# Mutating a nanobody against a DUF2203 family protein

The target is a DUF2203 family protein from a Planctomycetota bacterium.

Target sequence: METRYNLAEATRLLPLLRAISAEIEDRRRERRELTKTLDELNSSNTPEGLGDCIADAEAELFRNREATNQALAEFEHLGLSVLRSSPLTIHIPGRTQRGPLVFCWQAGEDGISHGHMLGEEDDPRRPLRVVPAADKDAAA

Starting nanobody, numbered sequentially along the chain: DVQLQESGGGLVQAGGSLRLSCAASGSISSFSLMGWWRQAPGKEREFVARIMSTGSTKLADSVKGRFTISIDSAENTLALQMNRLKPEDTAVYYCFALRGDQYWGQGTQVTVSS

Predicted starting complex, target first:
Amino acid sequence: METRYNLAEATRLLPLLRAISAEIEDRRRERRELTKTLDELNSSNTPEGLGDCIADAEAELFRNREATNQALAEFEHLGLSVLRSSPLTIHIPGRTQRGPLVFCWQAGEDGISHGHMLGEEDDPRRPLRVVPAADKDAAA
Amino acid sequence: DVQLQESGGGLVQAGGSLRLSCAASGSISSFSLMGWWRQAPGKEREFVARIMSTGSTKLADSVKGRFTISIDSAENTLALQMNRLKPEDTAVYYCFALRGDQYWGQGTQVTVSS
């Protein structure tokens, strides 16, 4: 019993997809800043009193990694999968009157407008109107 | 090149308050870390407080609960609010900034009389 979304159901996910993707983008920005700070502290003599800043930045990076993993896990809990992390691209198991397919949503898109057939190599992002009916056997 | 300029030092009676400011050339948000160190006559320079670009702050145990470090975005300055000052807080206070290199201000004198 794999969860599959029709287009209306997938569209109702959009507010949640946007929220999760926004958190991931914020965490990436934070990671870049923390990594820059670590590089700067490690590349020169650190003033007395900043020795714990390296440890503090490393701890913040660990928490950032944990929060990123939790945000990514929310997609899995919805039955979705992450195809690509930059730009963030999500596969949504889909169904239509003609059979199952894959919806593809990329962060920043206003709706569910792309997808491809089950099993297509290289996971193309086709406009939905040109995606052929899915293989009848994909219901396994 | 970064130029740092401290202000707000002076003479104050014990129990009083002072607010130090540090102006930087360019946008203060471009620094990975900023902070305050102090040096009393005959003593080594010691850490007072720092703030990272993430907003994370830390203060030395000797000033915790009395001092607050912050960024004033409107004035593009680093600030140190010093409350309940003690004679042992008497020192030259130096602003520090990290952006590729380390930058120090010239210092501002804080004198706390008993």
């Amino acid at each position: 019993m794999e969860t599959r979304y029709n287009l209306a159901e997938a569209t109702r996910l959009l507010p949640l997809l946007r929220a999760i993707s926004a958190e991931i983008e914020d965490r990436r920005r934070e990671r870049r800043e923390l990594t820059k700070t670590l590089d700067e502290l490690n590349s020169s003599n650190t003033p007395e009193g900043l020795g714990d800043c390296i440890a503090d930045a490393e701890a913040e990076l660990f928490r950032n990694r944990e929060a990123t993993n939790q945000a990514l896990a929310e997609f899995e809990h919805l039955g979705l999968s992450v195809l690509r992390s930059s730009p963030l691209t999500i596969h949504i198991p889909g169904r239509t009157q003609r059979g199952p397919l894959v919806f593809c949503w990329q962060a920043g898109e206003d709706g569910i407008s792309h997808g491809h057939m089950l099993g297509e190599e290289d996971d193309p992002r086709r406009p939905l109107r040109v995606v052929p009916a899915a293989d009848k056997d994909a219901a396994a | 090149d970064v130029q740092l300029q401290e202000s707000g030092g002076g003479l104050v009676q014990a129990g009083g308050s002072l607010r130090l400011s540090c102006a930087a050339s360019g946008s203060i948000s471009s620094f990975s870390l900023m902070g305050w160190w102090r040096q009393a006559p005959g003593k080594e320079r010691e850490f007072v407080a720092r703030i990272m670009s993430t907003g994370s702050t830390k203060l030395a145990d000797s000033v915790k609960g009395r001092f607050t470090i912050s960024i004033d975005s409107a004035e593009n300055t680093l600030a140190l609010q010093m409350n309940r000052l003690k004679p042992e807080d008497t020192a030259v206070y130096y602003c520090f900034a990290l952006r590729g290199d380390q930058y120090w201000g010239q210092g501002t004198q804080v004198t706390v009389s008993s």

The structures here are computer models, so every effect on binding is a prediction and not a measurement.

## Trial 1: p.Arg99Lys

The binder's Arg99, in CDR3, only grazes target Glu40. What does exchanging it for lysine do?

The variant ranks about level with the starting design, which stays. Lys99 grazes Glu40 too, so a similar charge at this peripheral position probably changes little.

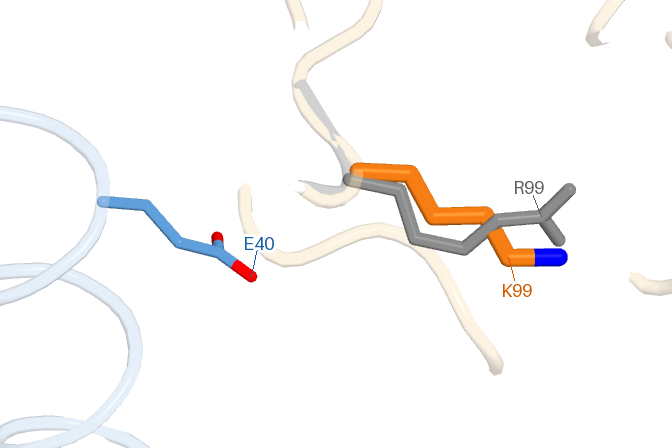
Close-up of p.Arg99Lys with target Glu40, showing the old side chain in gray, the new one in orange and target residues in blue. These views use one predicted model apiece and draw its polar contacts as dashes; the text counts only contacts that most of the models share.

## Trial 2: p.Lys58Leu

Lys58, in the binder's CDR2, rests against target Asp52 and forms a salt bridge with it. How does leucine fare here?

It ranks lower and is dropped. No reliable binding arrangement emerges, plausibly because leucine cannot pair with an acidic side chain.

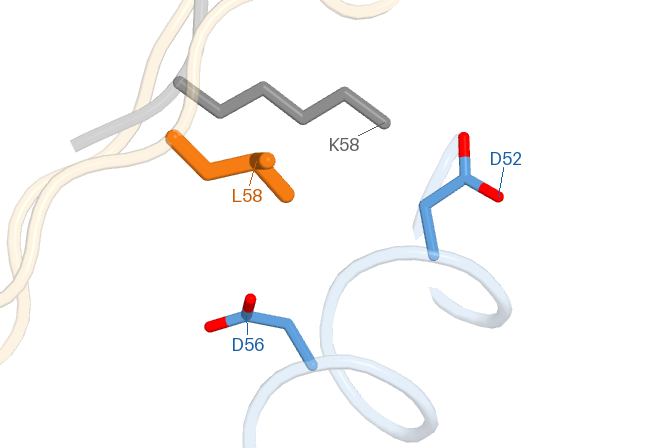
Position 58 with p.Lys58Leu, beside target Asp52 and Asp56.

## Trial 3: p.Leu98Tyr

Binder Leu98, in CDR3, packs against target Glu40 and Leu41. What happens with tyrosine in its place?

The mutation is predicted to impair binding, so leucine stays. The model cannot place this variant with confidence. A large, rigid ring may fit poorly where a branched aliphatic side chain sat.

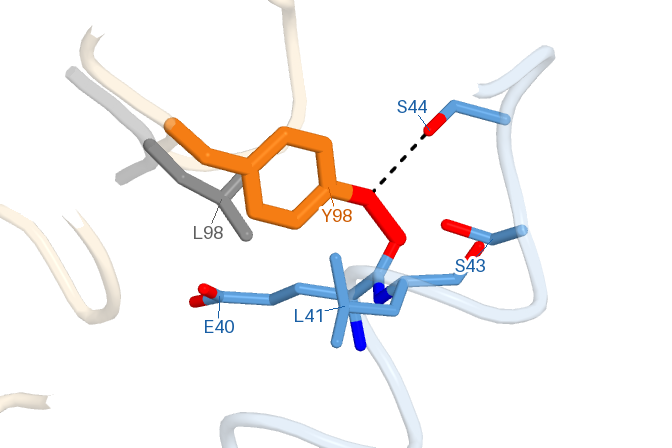
The p.Leu98Tyr site with target Glu40, Leu41, Ser43 and Ser44.

## Trial 4: p.Thr54Arg + p.Ser56Tyr

In the binder's CDR2, Thr54 touches target Leu34 and Ser56 hydrogen-bonds to target Glu60. What comes of lengthening both?

The ranking hardly moves, and neither mutation is kept. Arg54 lies against target Glu30 and Glu33, forming a salt bridge with the latter, while Tyr56 hydrogen-bonds to Glu30. These gains may simply offset the lost contacts with Leu34 and Glu60.

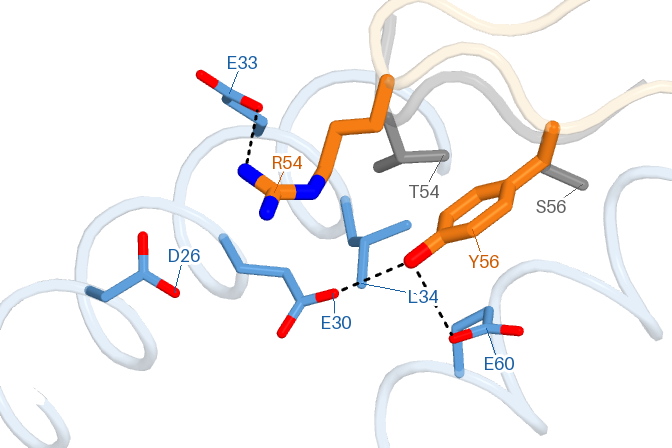
Close-up of p.Thr54Arg + p.Ser56Tyr with target Glu30, Glu33, Leu34 and Glu60.

## Trial 5: p.Leu98Phe

How does phenylalanine compare with binder Leu98 against target Glu40 and Leu41?

It ranks lower and is set aside, with no dependable model of the complex. Since phenylalanine lacks tyrosine's hydroxyl, the bulk or shape of the ring is the likelier problem in both variants.

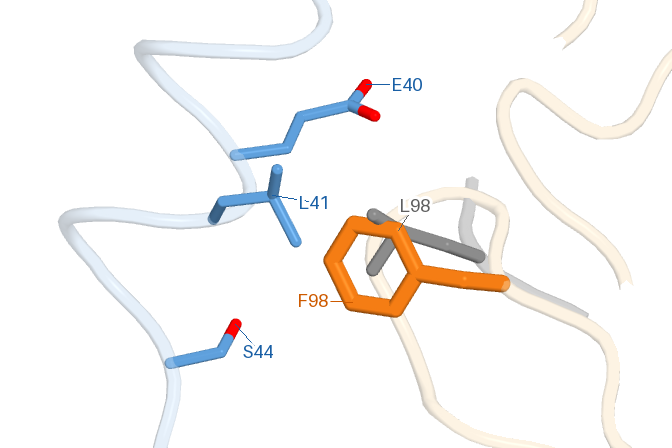
The p.Leu98Phe site with target Glu40, Leu41 and Ser44.

## Trial 6: p.Arg50Lys + p.Met52Arg + p.Thr54Glu

Binder Arg50 contacts target Cys53 and forms a salt bridge with target Asp56. Its CDR2 neighbors Met52 and Thr54 touch target Thr37 and Leu34, respectively. What follows from replacing all three?

The combination is predicted to impair binding and is discarded. Its position on the target is uncertain. Glu54 would put a negative charge near target glutamates, but no single mutation can be blamed.

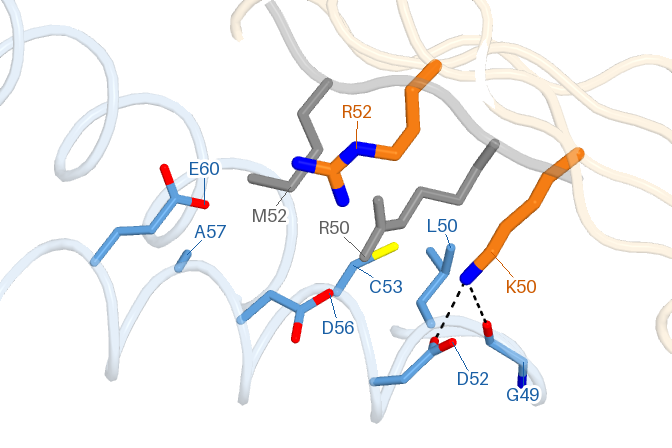
Close-up of p.Arg50Lys + p.Met52Arg with target Cys53, Asp56, Ala57 and Glu60.

## Trial 7: p.Thr54Ile

Binder Thr54 sits against target Leu34. What does isoleucine, also branched but nonpolar, do there?

It ranks higher, giving a new best design so far. Ile54 keeps the Leu34 contact and also reaches target Glu30, Glu33 and Glu60, although binder Gln102 no longer leans on target Pro47. The added hydrocarbon probably covers Leu34 and the carbon stems of the glutamates more fully.

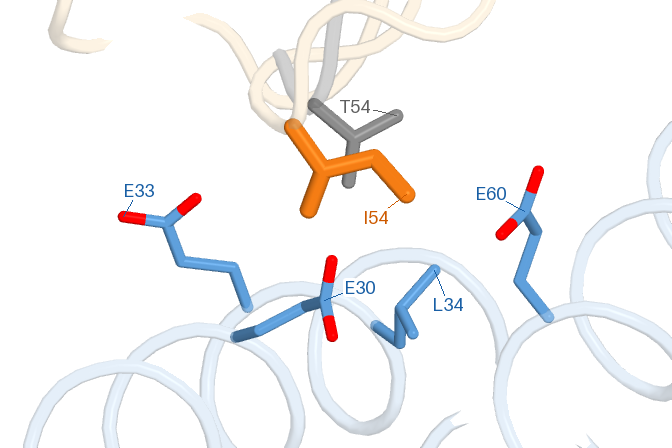
The p.Thr54Ile site among target Glu30, Glu33, Leu34 and Glu60.

## Trial 8: p.Leu33Ala + p.Gly100Pro

In the best design so far, CDR1's Leu33 contacts target Leu50 and Cys53, and the backbone of CDR3's Gly100 hydrogen-bonds to target Glu40. How do alanine and proline fare?

The variant ranks far lower and is not retained, and no trustworthy arrangement is found. Alanine removes nonpolar surface, while proline has no backbone NH to donate and restricts the loop. Either could be responsible.

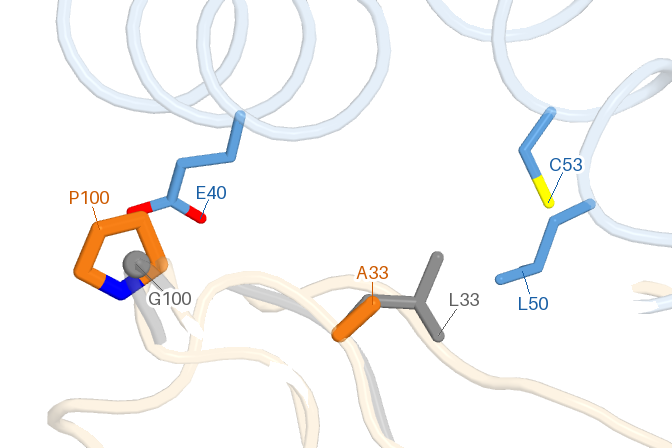
The p.Leu33Ala + p.Gly100Pro variant laid onto the earlier design's pose, with target Glu40, Leu50 and Cys53.

## Trial 9: p.Ile54Thr + p.Lys58Leu + p.Gln102Leu

Binder Ile54 covers the patch around target Leu34, and Lys58 now pairs with target Asp56. Gln102, in CDR3, hydrogen-bonds to target Ser44 and the backbone of Asn45. What if all three change?

Together they are predicted to impair binding greatly, and all are dropped. The complex cannot be modeled reliably. Thr54 and Leu58 have each ranked below the residue they replace, so the cost of losing Gln102's hydrogen bonds remains unknown.

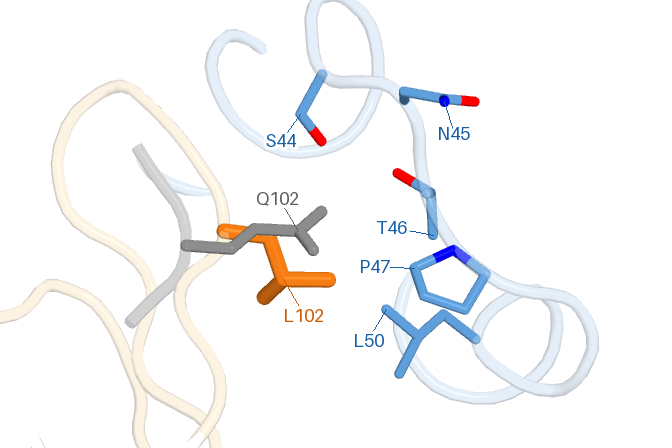
Close-up of p.Gln102Leu with target Ser44, Asn45, Thr46 and Pro47.

## Trial 10: p.Met52His + p.Leu98Asn

Binder Met52 now only brushes target Leu34, Ala57 and Glu60, while Leu98 still rests on target Glu40 and Leu41. What do more polar side chains do here?

They rank much lower and are left behind, with no clear placement on the target. Losing nonpolar packing is a plausible cause, though the two effects cannot be separated.

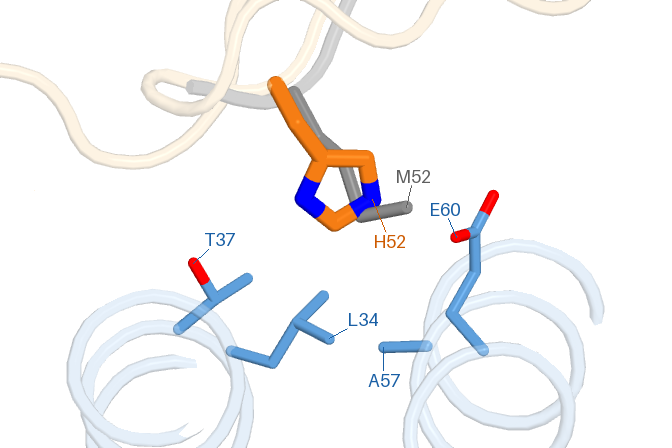
The p.Met52His site with target Leu34, Thr37, Ala57 and Glu60.

## Trial 11: p.Leu33Met + p.Met52Phe

Binder Leu33 touches target Leu50 and Cys53, and Met52 lies loosely by target Leu34, Ala57 and Glu60. What is the effect of a different nonpolar residue at each?

The pair is predicted to improve binding and joins Ile54 in the best design so far. Met33 contacts only Cys53, while Phe52 settles against target Thr37, Asp56 and Ala57. Binder Ser32 gains a backbone hydrogen bond to Thr37, and Ile54 loses touch with Glu60. The ring may fill space that methionine left open, but neither mutation is tested alone.

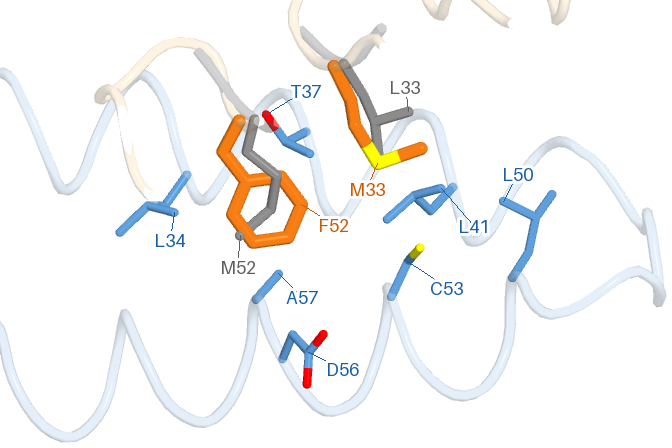
Close-up of p.Leu33Met + p.Met52Phe with target Thr37, Leu50, Cys53, Asp56 and Ala57.

## Trial 12: p.Ser32His + p.Leu98Asn

Binder Ser32, in CDR1, sits against target Thr37 and hydrogen-bonds to it and to Glu40. Leu98 packs against target Glu40 and Leu41. How do histidine and asparagine compare?

This design ranks far lower and is discarded. His32 hydrogen-bonds to target Glu33 and touches Lys36, Thr37 and Glu40, while Asn98 touches Leu41 and hydrogen-bonds to target Ser44. These contacts apparently do not make up for serine's hydrogen bonds, leucine's nonpolar fit, or both.

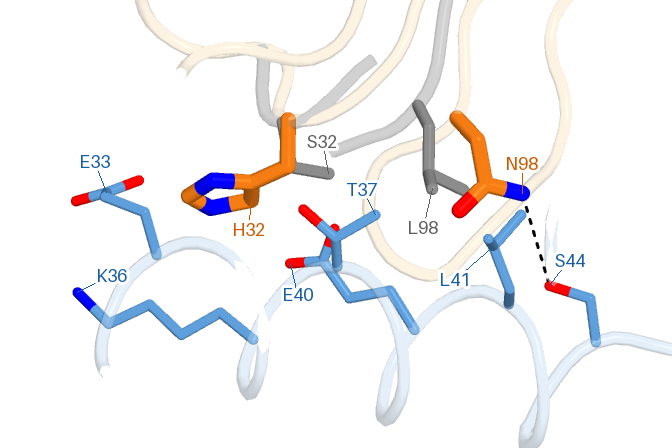
The p.Ser32His + p.Leu98Asn sites with target Glu33, Thr37, Glu40, Leu41 and Ser44.

## Trial 13: p.Lys58Leu

In the best design so far, binder Lys58 lies against target Asp56 and forms a salt bridge with it. What does leucine do in this setting?

It is again predicted to impair binding, so lysine stays. Leu58 still touches Asp56 but cannot pair with its charge, the likely reason for the drop. Binder Arg50 gains a salt bridge to target Glu60, but Arg50 and Phe52 stop packing against Asp56, and binder Phe96 loses target Leu50.

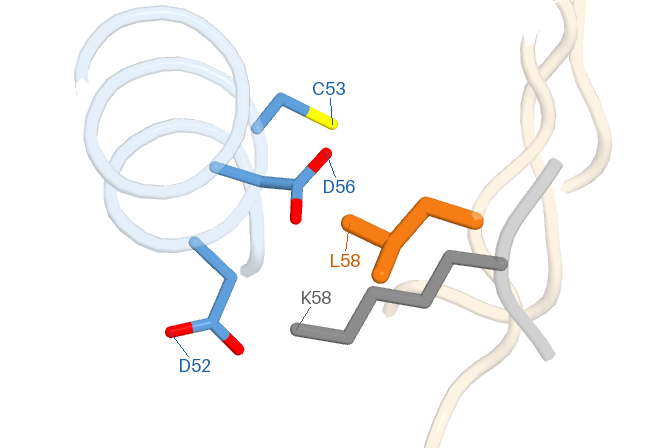
Close-up of p.Lys58Leu with target Asp52, Cys53 and Asp56.

## Trial 14: p.Ser56Thr

Binder Ser56 hydrogen-bonds to target Glu60. Does an extra methyl group matter?

Predicted binding is essentially unchanged, and serine stays. Thr56 keeps the hydrogen bond and adds packing against Glu60, which seems to be worth little.

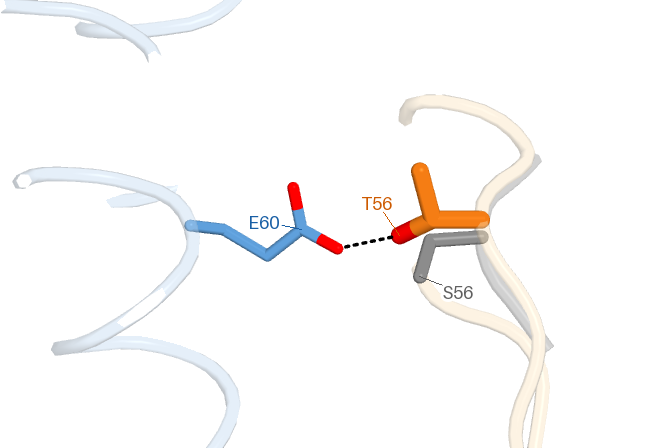
The p.Ser56Thr site beside target Glu60.

## Trial 15: p.Met34Val + p.Arg99Thr + p.Asp101Glu

The binder's Met34 (CDR1) and Asp101 (CDR3) make no lasting contact with the target, and Arg99 just skims target Glu40. What does changing them do?

The variant ranks higher and becomes the best design so far. Val34 and Glu101 make no lasting contact either, and Thr99 still skims Glu40. Elsewhere, framework Trp37 gains contact with target Cys53, while binder Arg50 loses its packing against target Asp56. The contacts do not explain the gain, which may come indirectly through loop shape.

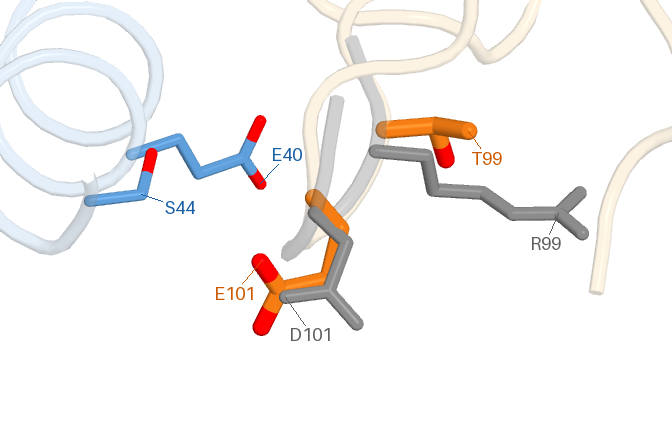
Close-up of p.Arg99Thr + p.Asp101Glu with target Glu40 and Ser44.

## Trial 16: p.Phe52Ser + p.Leu98Asp + p.Thr99Gly

Binder Phe52 contacts target Thr37, Asp56, Ala57 and Glu60. Leu98 rests on target Glu40 and Leu41, with Thr99 lightly touching Glu40. How do serine, aspartate and glycine fare?

They rank far lower, yield no credible placement and are not kept. Serine removes the ring, aspartate brings a negative charge toward Glu40, and glycine may loosen CDR3. Any of these could contribute.

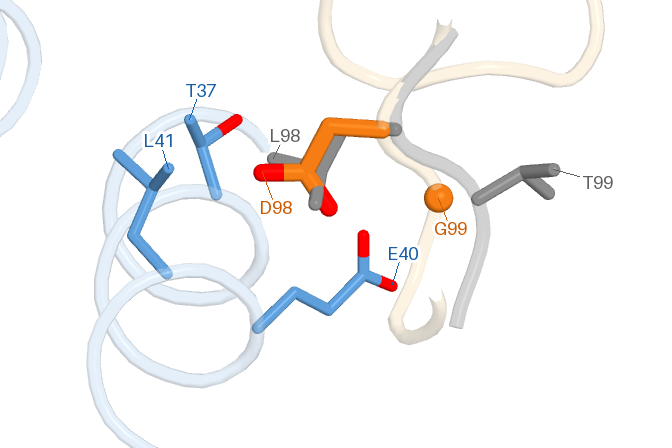
Mutations p.Leu98Asp + p.Thr99Gly laid onto the earlier design's pose, with target Thr37, Glu40 and Leu41.

## The resulting design

The best design overall comes from trial 15 and carries p.Leu33Met + p.Met34Val + p.Met52Phe + p.Thr54Ile + p.Arg99Thr + p.Asp101Glu. It ranks far higher than the start, and its interface is predicted with moderate confidence.

Final sequence: DVQLQESGGGLVQAGGSLRLSCAASGSISSFSMVGWWRQAPGKEREFVARIFSIGSTKLADSVKGRFTISIDSAENTLALQMNRLKPEDTAVYYCFALTGEQYWGQGTQVTVSS

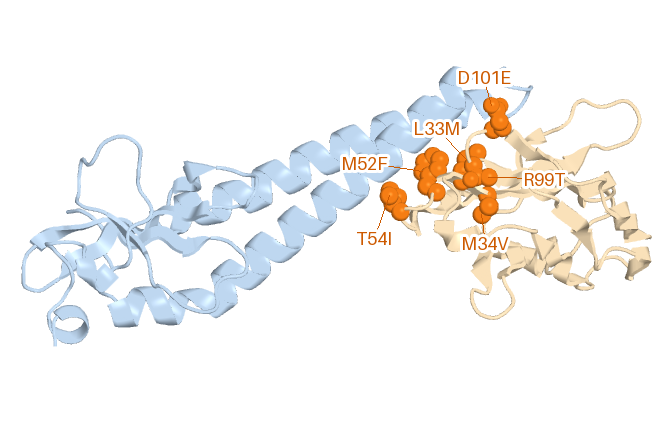
The whole final complex, with the target in pale blue, the binder in pale orange and side chains that differ from the start as orange spheres.

## What does this target want from a binder?

The predictions favor well-fitted nonpolar side chains against the target's helices: isoleucine at binder position 54 by target Leu34, and leucine at 98 by target Leu41. Phenylalanine at 52 and methionine at 33 are favored as a pair. In the model, framework Trp37, Phe96 and Trp104 cover target Pro47, Leu50 and Cys53 between them.

The acidic surface appears to want positive charges and hydrogen-bond donors. Binder Lys58 and Arg50 pair with target Asp56, with the clearer evidence for Lys58. Serine or threonine at 56 suits target Glu60, binder Ser32 and the Gly100 backbone meet target Glu40, and binder Gln102 bonds to target Ser44 and Asn45.

The predictions argue against aromatic rings at 98 and leucine at 58. Polar replacements at 52 and 98, and alanine at 33 with proline at 100, also look unfavorable, though they appear only in combinations.